# Editing a minibinder against a Hymenobacter DUF4259 protein

The target is a DUF4259 domain-containing protein from Hymenobacter.

Target sequence: MATWGYYNFDNDAAADISTKFRDTHSLGLLTEALTSVTTPDAVEAEAAQQALAAAEIVAALFGKPGRDLPADLLPLTVRLSPEEEPTFRNMATQAVEAIAKRSVLQVHWGKSDDAQDWAQLQQELLGRLR

Starting minibinder: MSKKQRKLKRKLKEEAIEAFMEMFEAADKYYANKNSKKAKKLYKKYEEKEEVFEEKYKAYKAV

Backbone model:
Amino acid sequence: MATWGYYNFDNDAAADISTKFRDTHSLGLLTEALTSVTTPDAVEAEAAQQALAAAEIVAALFGKPGRDLPADLLPLTVRLSPEEEPTFRNMATQAVEAIAKRSVLQVHWGKSDDAQDWAQLQQELLGRLR
Amino acid sequence: MSKKQRKLKRKLKEEAIEAFMEMFEAADKYYANKNSKKAKKLYKKYEEKEEVFEEKYKAYKAV
């Protein structure tokens, strides 16, 4: 899986889940990605990348898209019902927190010159999920 | 794509995102007030914002 930057869509895992979301409009796709990272003691890089992209899509479903969201996802974002919003907010928040604390992805960026920028991106994403 | 076109594409993306957020805010106001006297006016405002978003998105896609 290729990675070309530290933004949450700068990798093949993010591209893959974006394509699947375009094709299916599936909220279940998002929940699978998000829940895959909340239970393991250590989170693999590809799972972390998929979950961060899923969390960015959730933020867009709340009307708070990041600047790096693929623009063709904007017309596909259907607002969540009031009953669904707390579940997705909690899942996405827990996933981003888990990735920021205990993932192979965090270790990777933490060794780089982009460590603070990567961490700030995840804090800004958490802010958009509230 | 040229440098000038890439800069234009990024600017149009930013405009589409701004229009999307305004449309979403208008939808939020409508749904919060859908049983009030204001509902028809708020729905019309949402429709106006939706049209702006569609125009901005089309402009982005055209580049």
């Amino acid at each position: 899986m290729a990675t070309w930057g530290y933004y949450n869509f700068d990798n093949d895992a993010a591209a893959d889940i974006s394509t699947k979301f375009r094709d299916t409009h599936s909220l279940g796709l998002l929940t699978e990605a998000l829940t895959s990272v909340t239970t393991p003691d250590a989170v693999e890089a590809e799972a972390a990348q998929q979950a961060l992209a899923a969390a960015e899509i959730v933020a867009a479903l709340f009307g708070k898209p990041g600047r790096d969201l693929p623009a063709d996802l904007l017309p596909l974002t259907v607002r969540l019902s009031p009953e669904e919003e707390p579940t997705f907010r909690n899942m996405a928040t827990q996933a981003v927190e888990a990735i920021a604390k205990r993932s192979v992805l965090q270790v990777h960026w933490g060794k780089s010159d982009d460590a603070q920028d990567w961490a700030q991106l995840q804090q800004e994403l958490l802010g958009r999920l509230r | 794509m040229s440098k000038k076109q890439r800069k234009l594409k990024r600017k149009l993306k930013e405009e589409a995102i701004e229009a999307f957020m305004e449309m979403f805010e208008a939808a939020d106001k409508y749904y919060a007030n859908k049983n009030s006297k204001k509902a028809k006016k708020l729905y019309k405002k949402y429709e106006e914002k939706e049209e702006v978003f569609e125009e901005k998105y089309k402009a982005y896609k055209a580049v």

Nothing was tested in the lab, so all structures and effects on binding here are computed predictions.

## 1. K13L and M21Q

Both edits fell in the binder's first helix. K13 had hydrogen-bonded to the backbone of target loop residues R67 and L69 and rested against A71, while M21 lay on the target's P65.

The variant ranked far worse than the starting design, and no reliable binding arrangement emerged. Leucine's side chain cannot donate hydrogen bonds and glutamine is a more polar partner for proline, so either edit could have contributed.

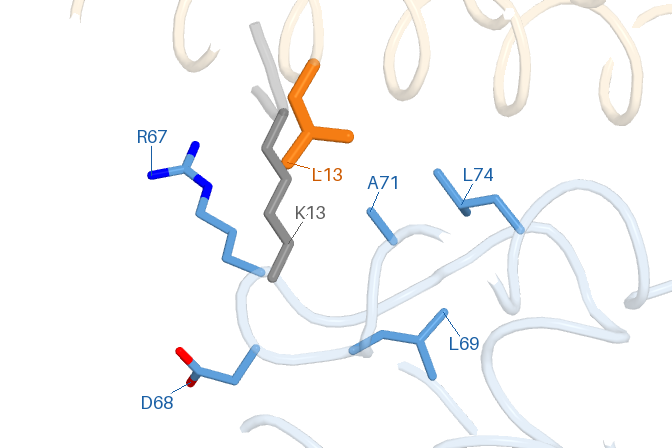
K13L near target R67, L69 and A71, with the old side chain in gray, the new one in orange and target residues in blue. In every panel, a dashed line is a polar contact in that particular model; the text goes by what most predictions agree on, which may be fewer bonds.

## 2. K13R and E14R

Arginine replaced both the loop-binding K13 and its neighbor E14, which had no stable target contact.

The calculation strongly disfavored the pair, leaving the binder's placement uncertain. Arginine's broad tip may fit the loop poorly, or the added positive charge at position 14 may repel the target's R67.

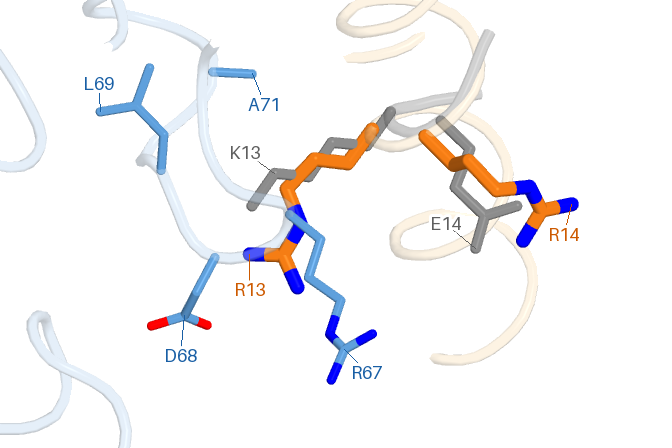
K13R and E14R beside target R67, D68, L69 and A71.

## 3. E18D

Binder E18, in the first helix and without a lasting target contact, was shortened by one carbon.

This ranked better and became the baseline. D18 formed a salt bridge with the target's R67, and binder E14 gained a backbone hydrogen bond to that arginine. The shorter side chain probably held its charge in a more useful place.

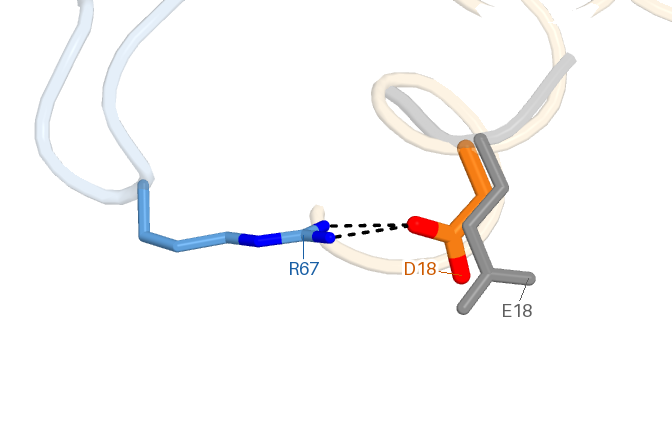
E18D and target R67.

## 4. A16G and A27G

Two first-helix alanines became glycine. A16 had only grazed the target's L74, and A27 its R79.

By the score, the variant was inferior. G16 still brushed L74, while G27 had no persistent contact. With so little changed at the interface, glycine's tendency to loosen helices is a plausible cause.

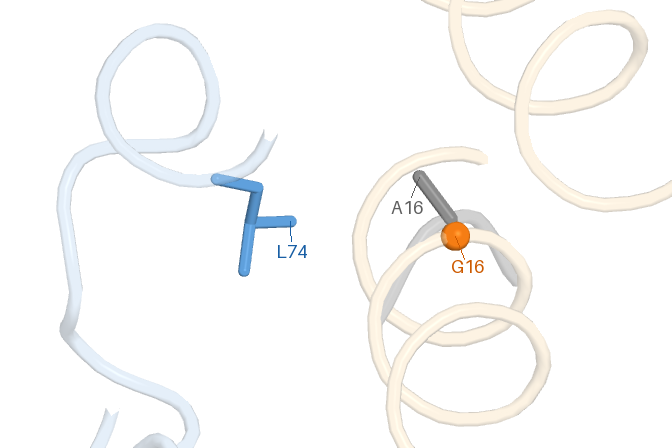
A16G next to target L74.

## 5. D18A

Alanine replaced binder D18, the salt-bridge partner of target R67.

The design ranked worse. The bridge disappeared, as did the contacts that binder E14 and I17 made with R67. The aspartate had apparently helped position the arginine for its neighbors too.

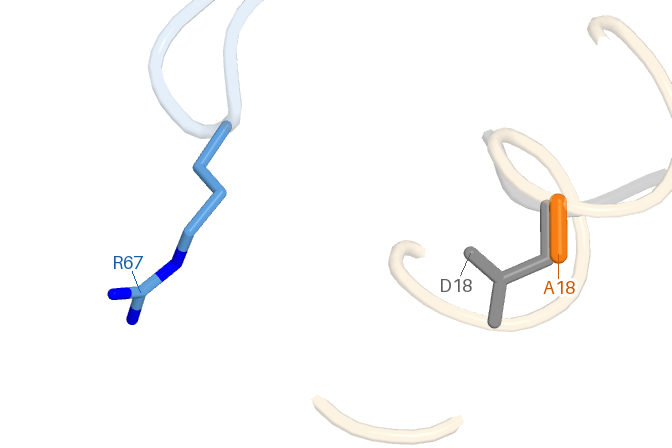
D18A opposite target R67.

## 6. F53W

In the binder's second helix, F53 sat against target L74 and P75. It was enlarged to tryptophan.

This variant was far inferior by the score. W53 touched the same residues, and binder E14 lost its hydrogen bond to R67. The contacts hardly explain so large a drop, though the bigger ring may have crowded the site.

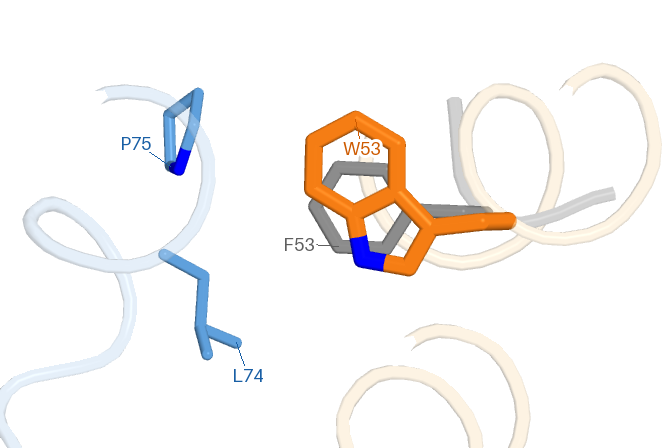
F53W against target L74 and P75.

## 7. K13I

Isoleucine took the place of binder K13, which had bonded to the backbone of target R67 and L69.

It ranked far below the baseline, with no dependable model of the complex. A branched hydrocarbon probably could not replace the lysine's reach or its polar tip.

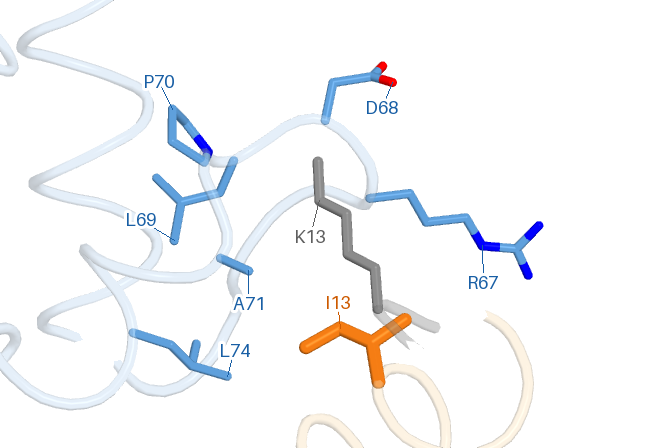
K13I by the target segment from R67 to A71, plus L74.

## 8. K13L

Leucine was tried at binder position 13, this time alone, in place of the lysine that gripped the target loop.

The variant was heavily disfavored, and the binder again found no convincing position. K13L was thus enough to disrupt the prediction without M21Q, whose own effect remained unknown.

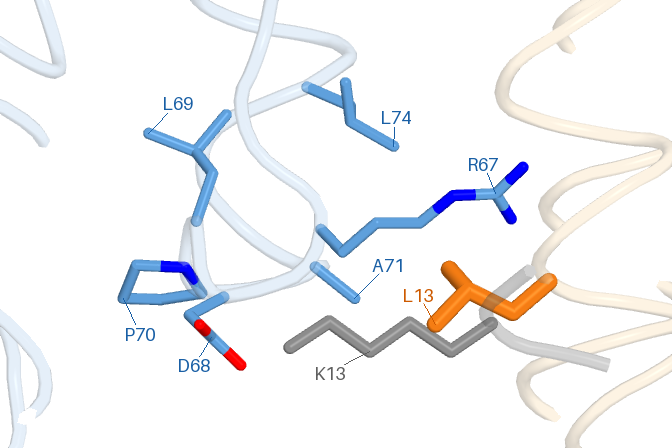
K13L near target R67, L69, A71 and L74.

## 9. Y60W and K61E

These edits sat near the end of the binder's second helix. Y60 had leaned on target A71, whereas K61 made no regular contact.

The calculation favored the pair, and both were carried forward. W60 covered target D72 as well as A71, while E61 stayed off the target. At R67, binder E14 traded its hydrogen bond for a salt bridge and D18 lost its own. The wider ring may have helped, but the edits' effects were not separated.

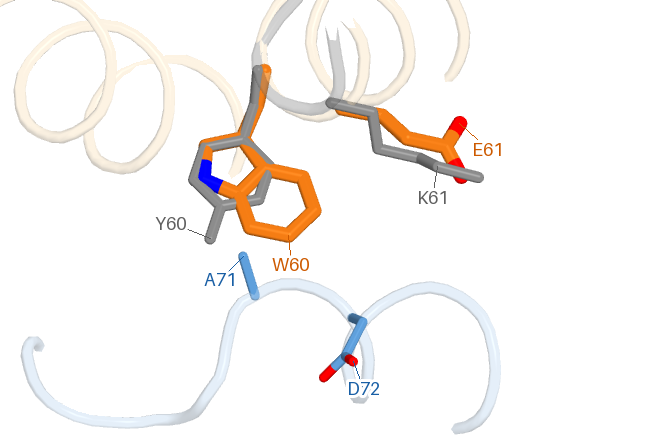
Y60W and K61E, with target A71 and D72.

## 10. K13Q

Binder K13, with its loop hydrogen bonds and its contact with target A71, became glutamine.

The result ranked much worse. Q13 kept the bonds to R67 and L69 but no longer rested on A71. Binder I17 picked up target P65, while F24 lost a backbone hydrogen bond to target R79. Hydrogen bonding alone seemed insufficient, suggesting that lysine's length or charge also mattered.

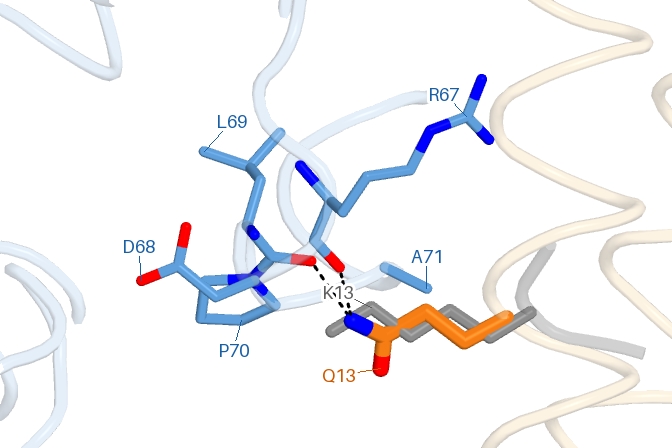
Target R67, L69 and A71 around K13Q.

## 11. W60F

Binder W60, which spanned target A71 and D72, was reduced to phenylalanine.

The edit was disfavored. F60 reached only A71, and although binder D18 regained its bridge to R67, that did not compensate. Like the earlier tyrosine, phenylalanine seemed too small to cover both residues.

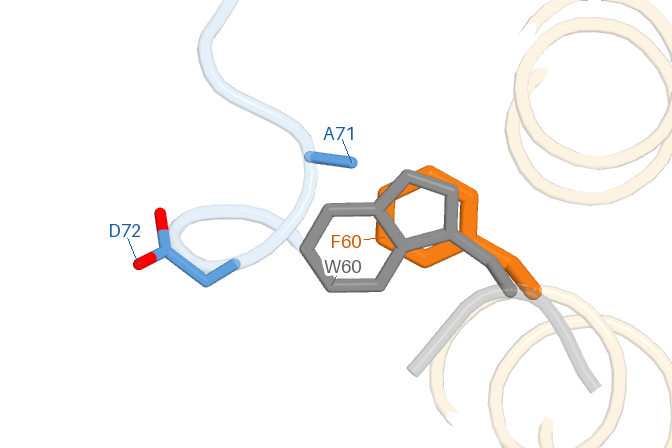
W60F beside target A71 and D72.

## 12. K13H and D28Q

Histidine replaced binder K13 at the target loop, and glutamine replaced D28, a first-helix residue salt-bridged to target R79.

Together they ranked worse. H13 bonded to L69 but not R67 and lay against P70 and A71, while Q28 had no consistent contact. Binder R10 and D18 engaged R67 as E14 lost its bridge, and F24 lost its hydrogen bond to R79. Either the altered loop grip or the missing charge at position 28 could have been responsible.

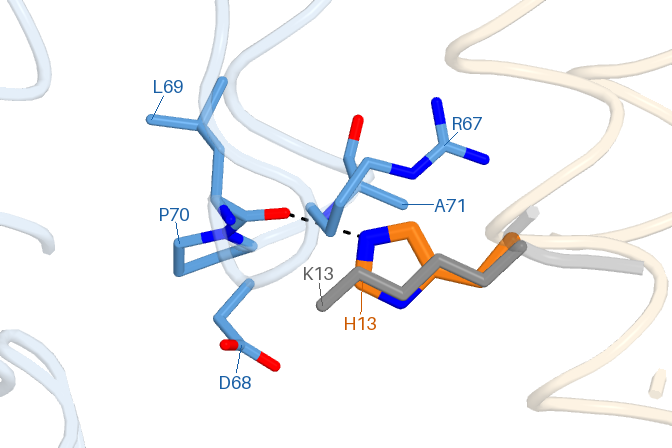
K13H along target R67 to A71.

## 13. F24Y

F24, in the binder's first helix, nestled against target L61, F62, G63 and R79 and made a backbone hydrogen bond to R79. Tyrosine added a hydroxyl to its ring.

The ranking was essentially unchanged, and F24 stayed. Y24 kept the packing but bonded to the L61 backbone instead of R79, and binder I17 reached target L74. Exchanging one hydrogen bond for another may have brought little net gain.

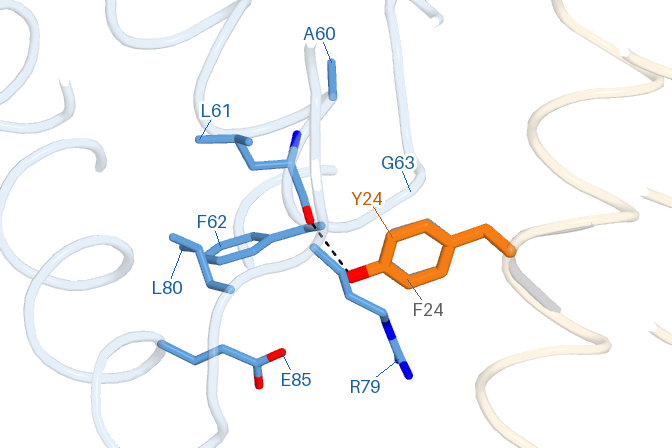
F24Y among target L61, F62, G63 and R79.

## 14. K13P and Y31M

Proline replaced the loop-binding K13, and methionine replaced Y31, which lay against target R79 farther along the same binder helix.

The score placed this variant far below the baseline, and its docking was unresolved. Proline offers no hydrogen-bond donor and tends to kink helices, which could suffice as an explanation. The effect of Y31M was not isolated.

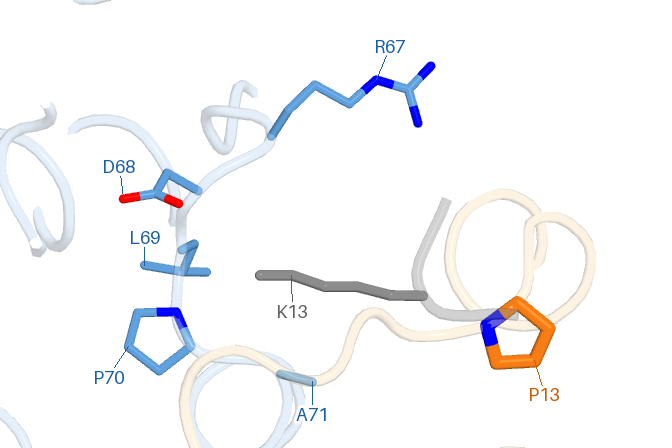
K13P facing target R67, L69 and A71.

## 15. I17L and D28S

Binder I17, resting on target R67, became leucine, and D28, paired with target R79, became serine.

The combination was strongly disfavored. L17 touched target P65 and L74 as well as R67, and binder D18 regained its salt bridge. S28 offered R79 only a hydrogen bond, and binder F24 lost its bond to that residue. A weaker hold on R79 is one possible cause, and a poorly fitting leucine is another.

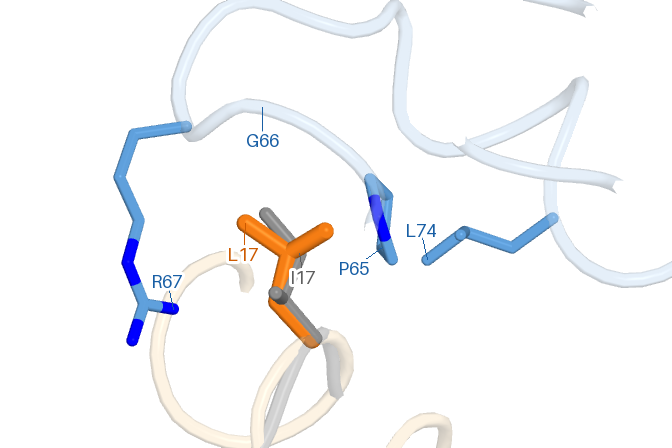
I17L with target P65, R67 and L74.

## 16. F24H

Histidine replaced binder F24, whose ring had contacted target L61, F62, G63 and R79.

This variant was superior by the score and became the baseline. H24 hydrogen-bonded to the backbone of both L61 and G63 while packing against F62, G63 and R79. Binder F20 gained target A60 and V78, and I17 gained L74. The smaller, polar ring probably satisfied backbone groups and let the helix settle closer than tyrosine had.

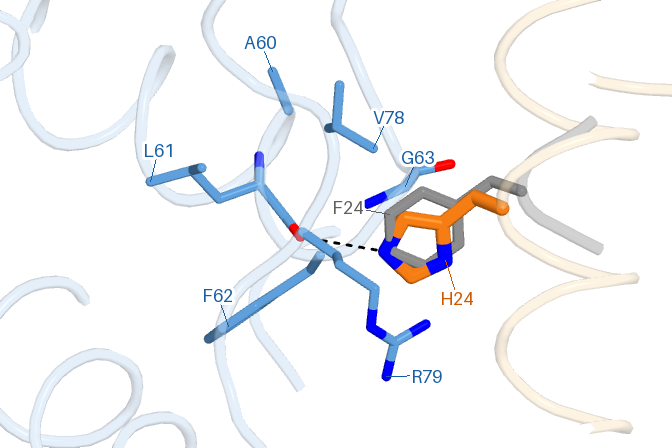
F24H surrounded by target L61, F62, G63 and R79.

## 17. I17Y and A27E

Binder I17, lying on target R67 and L74, became tyrosine. A27, at the fringe of target R79, became glutamate.

The variant ranked far worse. Yet Y17 added target P65, L69 and A71 and a hydrogen bond to the L69 backbone, and E27 formed a salt bridge with R79. These gains do not explain the outcome, although tyrosine may have crowded the loop where binder K13 attached.

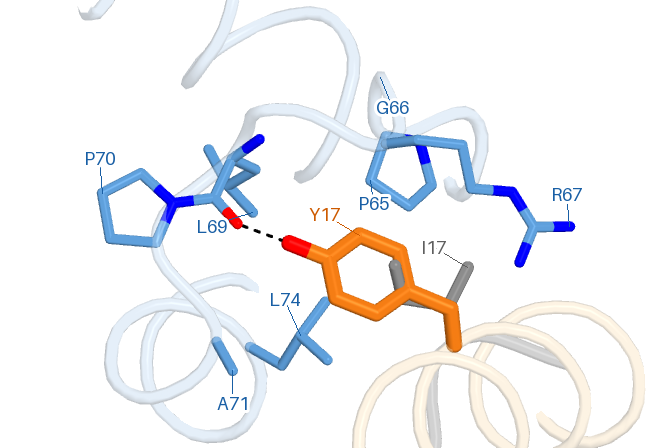
I17Y near target P65, R67, L69, A71 and L74.

## What this target wants

The best design came from variant 16 and carried E18D, F24H, Y60W and K61E. It ranked far better than the start, with a confidently predicted interface.

Final sequence: MSKKQRKLKRKLKEEAIDAFMEMHEAADKYYANKNSKKAKKLYKKYEEKEEVFEEKYKAWEAV

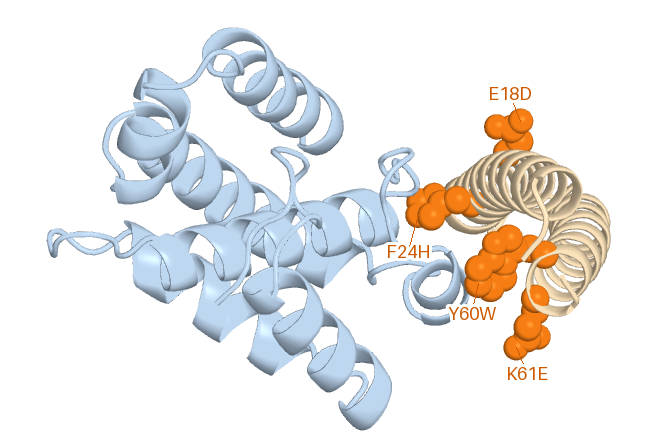
The final complex, with the target in pale blue, the binder in pale orange and the changed side chains as orange spheres.

The predictions favor lysine at binder position 13, bonding to the backbone of target R67 and L69, and histidine at 24, bonding to that of L61 and G63. They also favor acids facing the target's arginines. In the final model, binder D18 paired with R67 and D28 with R79, although D28 was only ever changed alongside another residue.

Between these polar anchors, the modelled interface relies on nonpolar packing. Binder I17, F20 and M21 cover the target surface around P65 and L74, and Y31 lies on R79. From the second helix, F53 and Y57 flank target P75, while position 60 does best with a tryptophan broad enough for A71 and D72.

The calculations argue against replacing binder K13, stripping the acid from 18, enlarging F53 to tryptophan or putting glycines at both 16 and 27. They also caution against adding contacts for their own sake, since both variants that extended the contacts of position 17 by editing it ranked far worse, each with a second edit.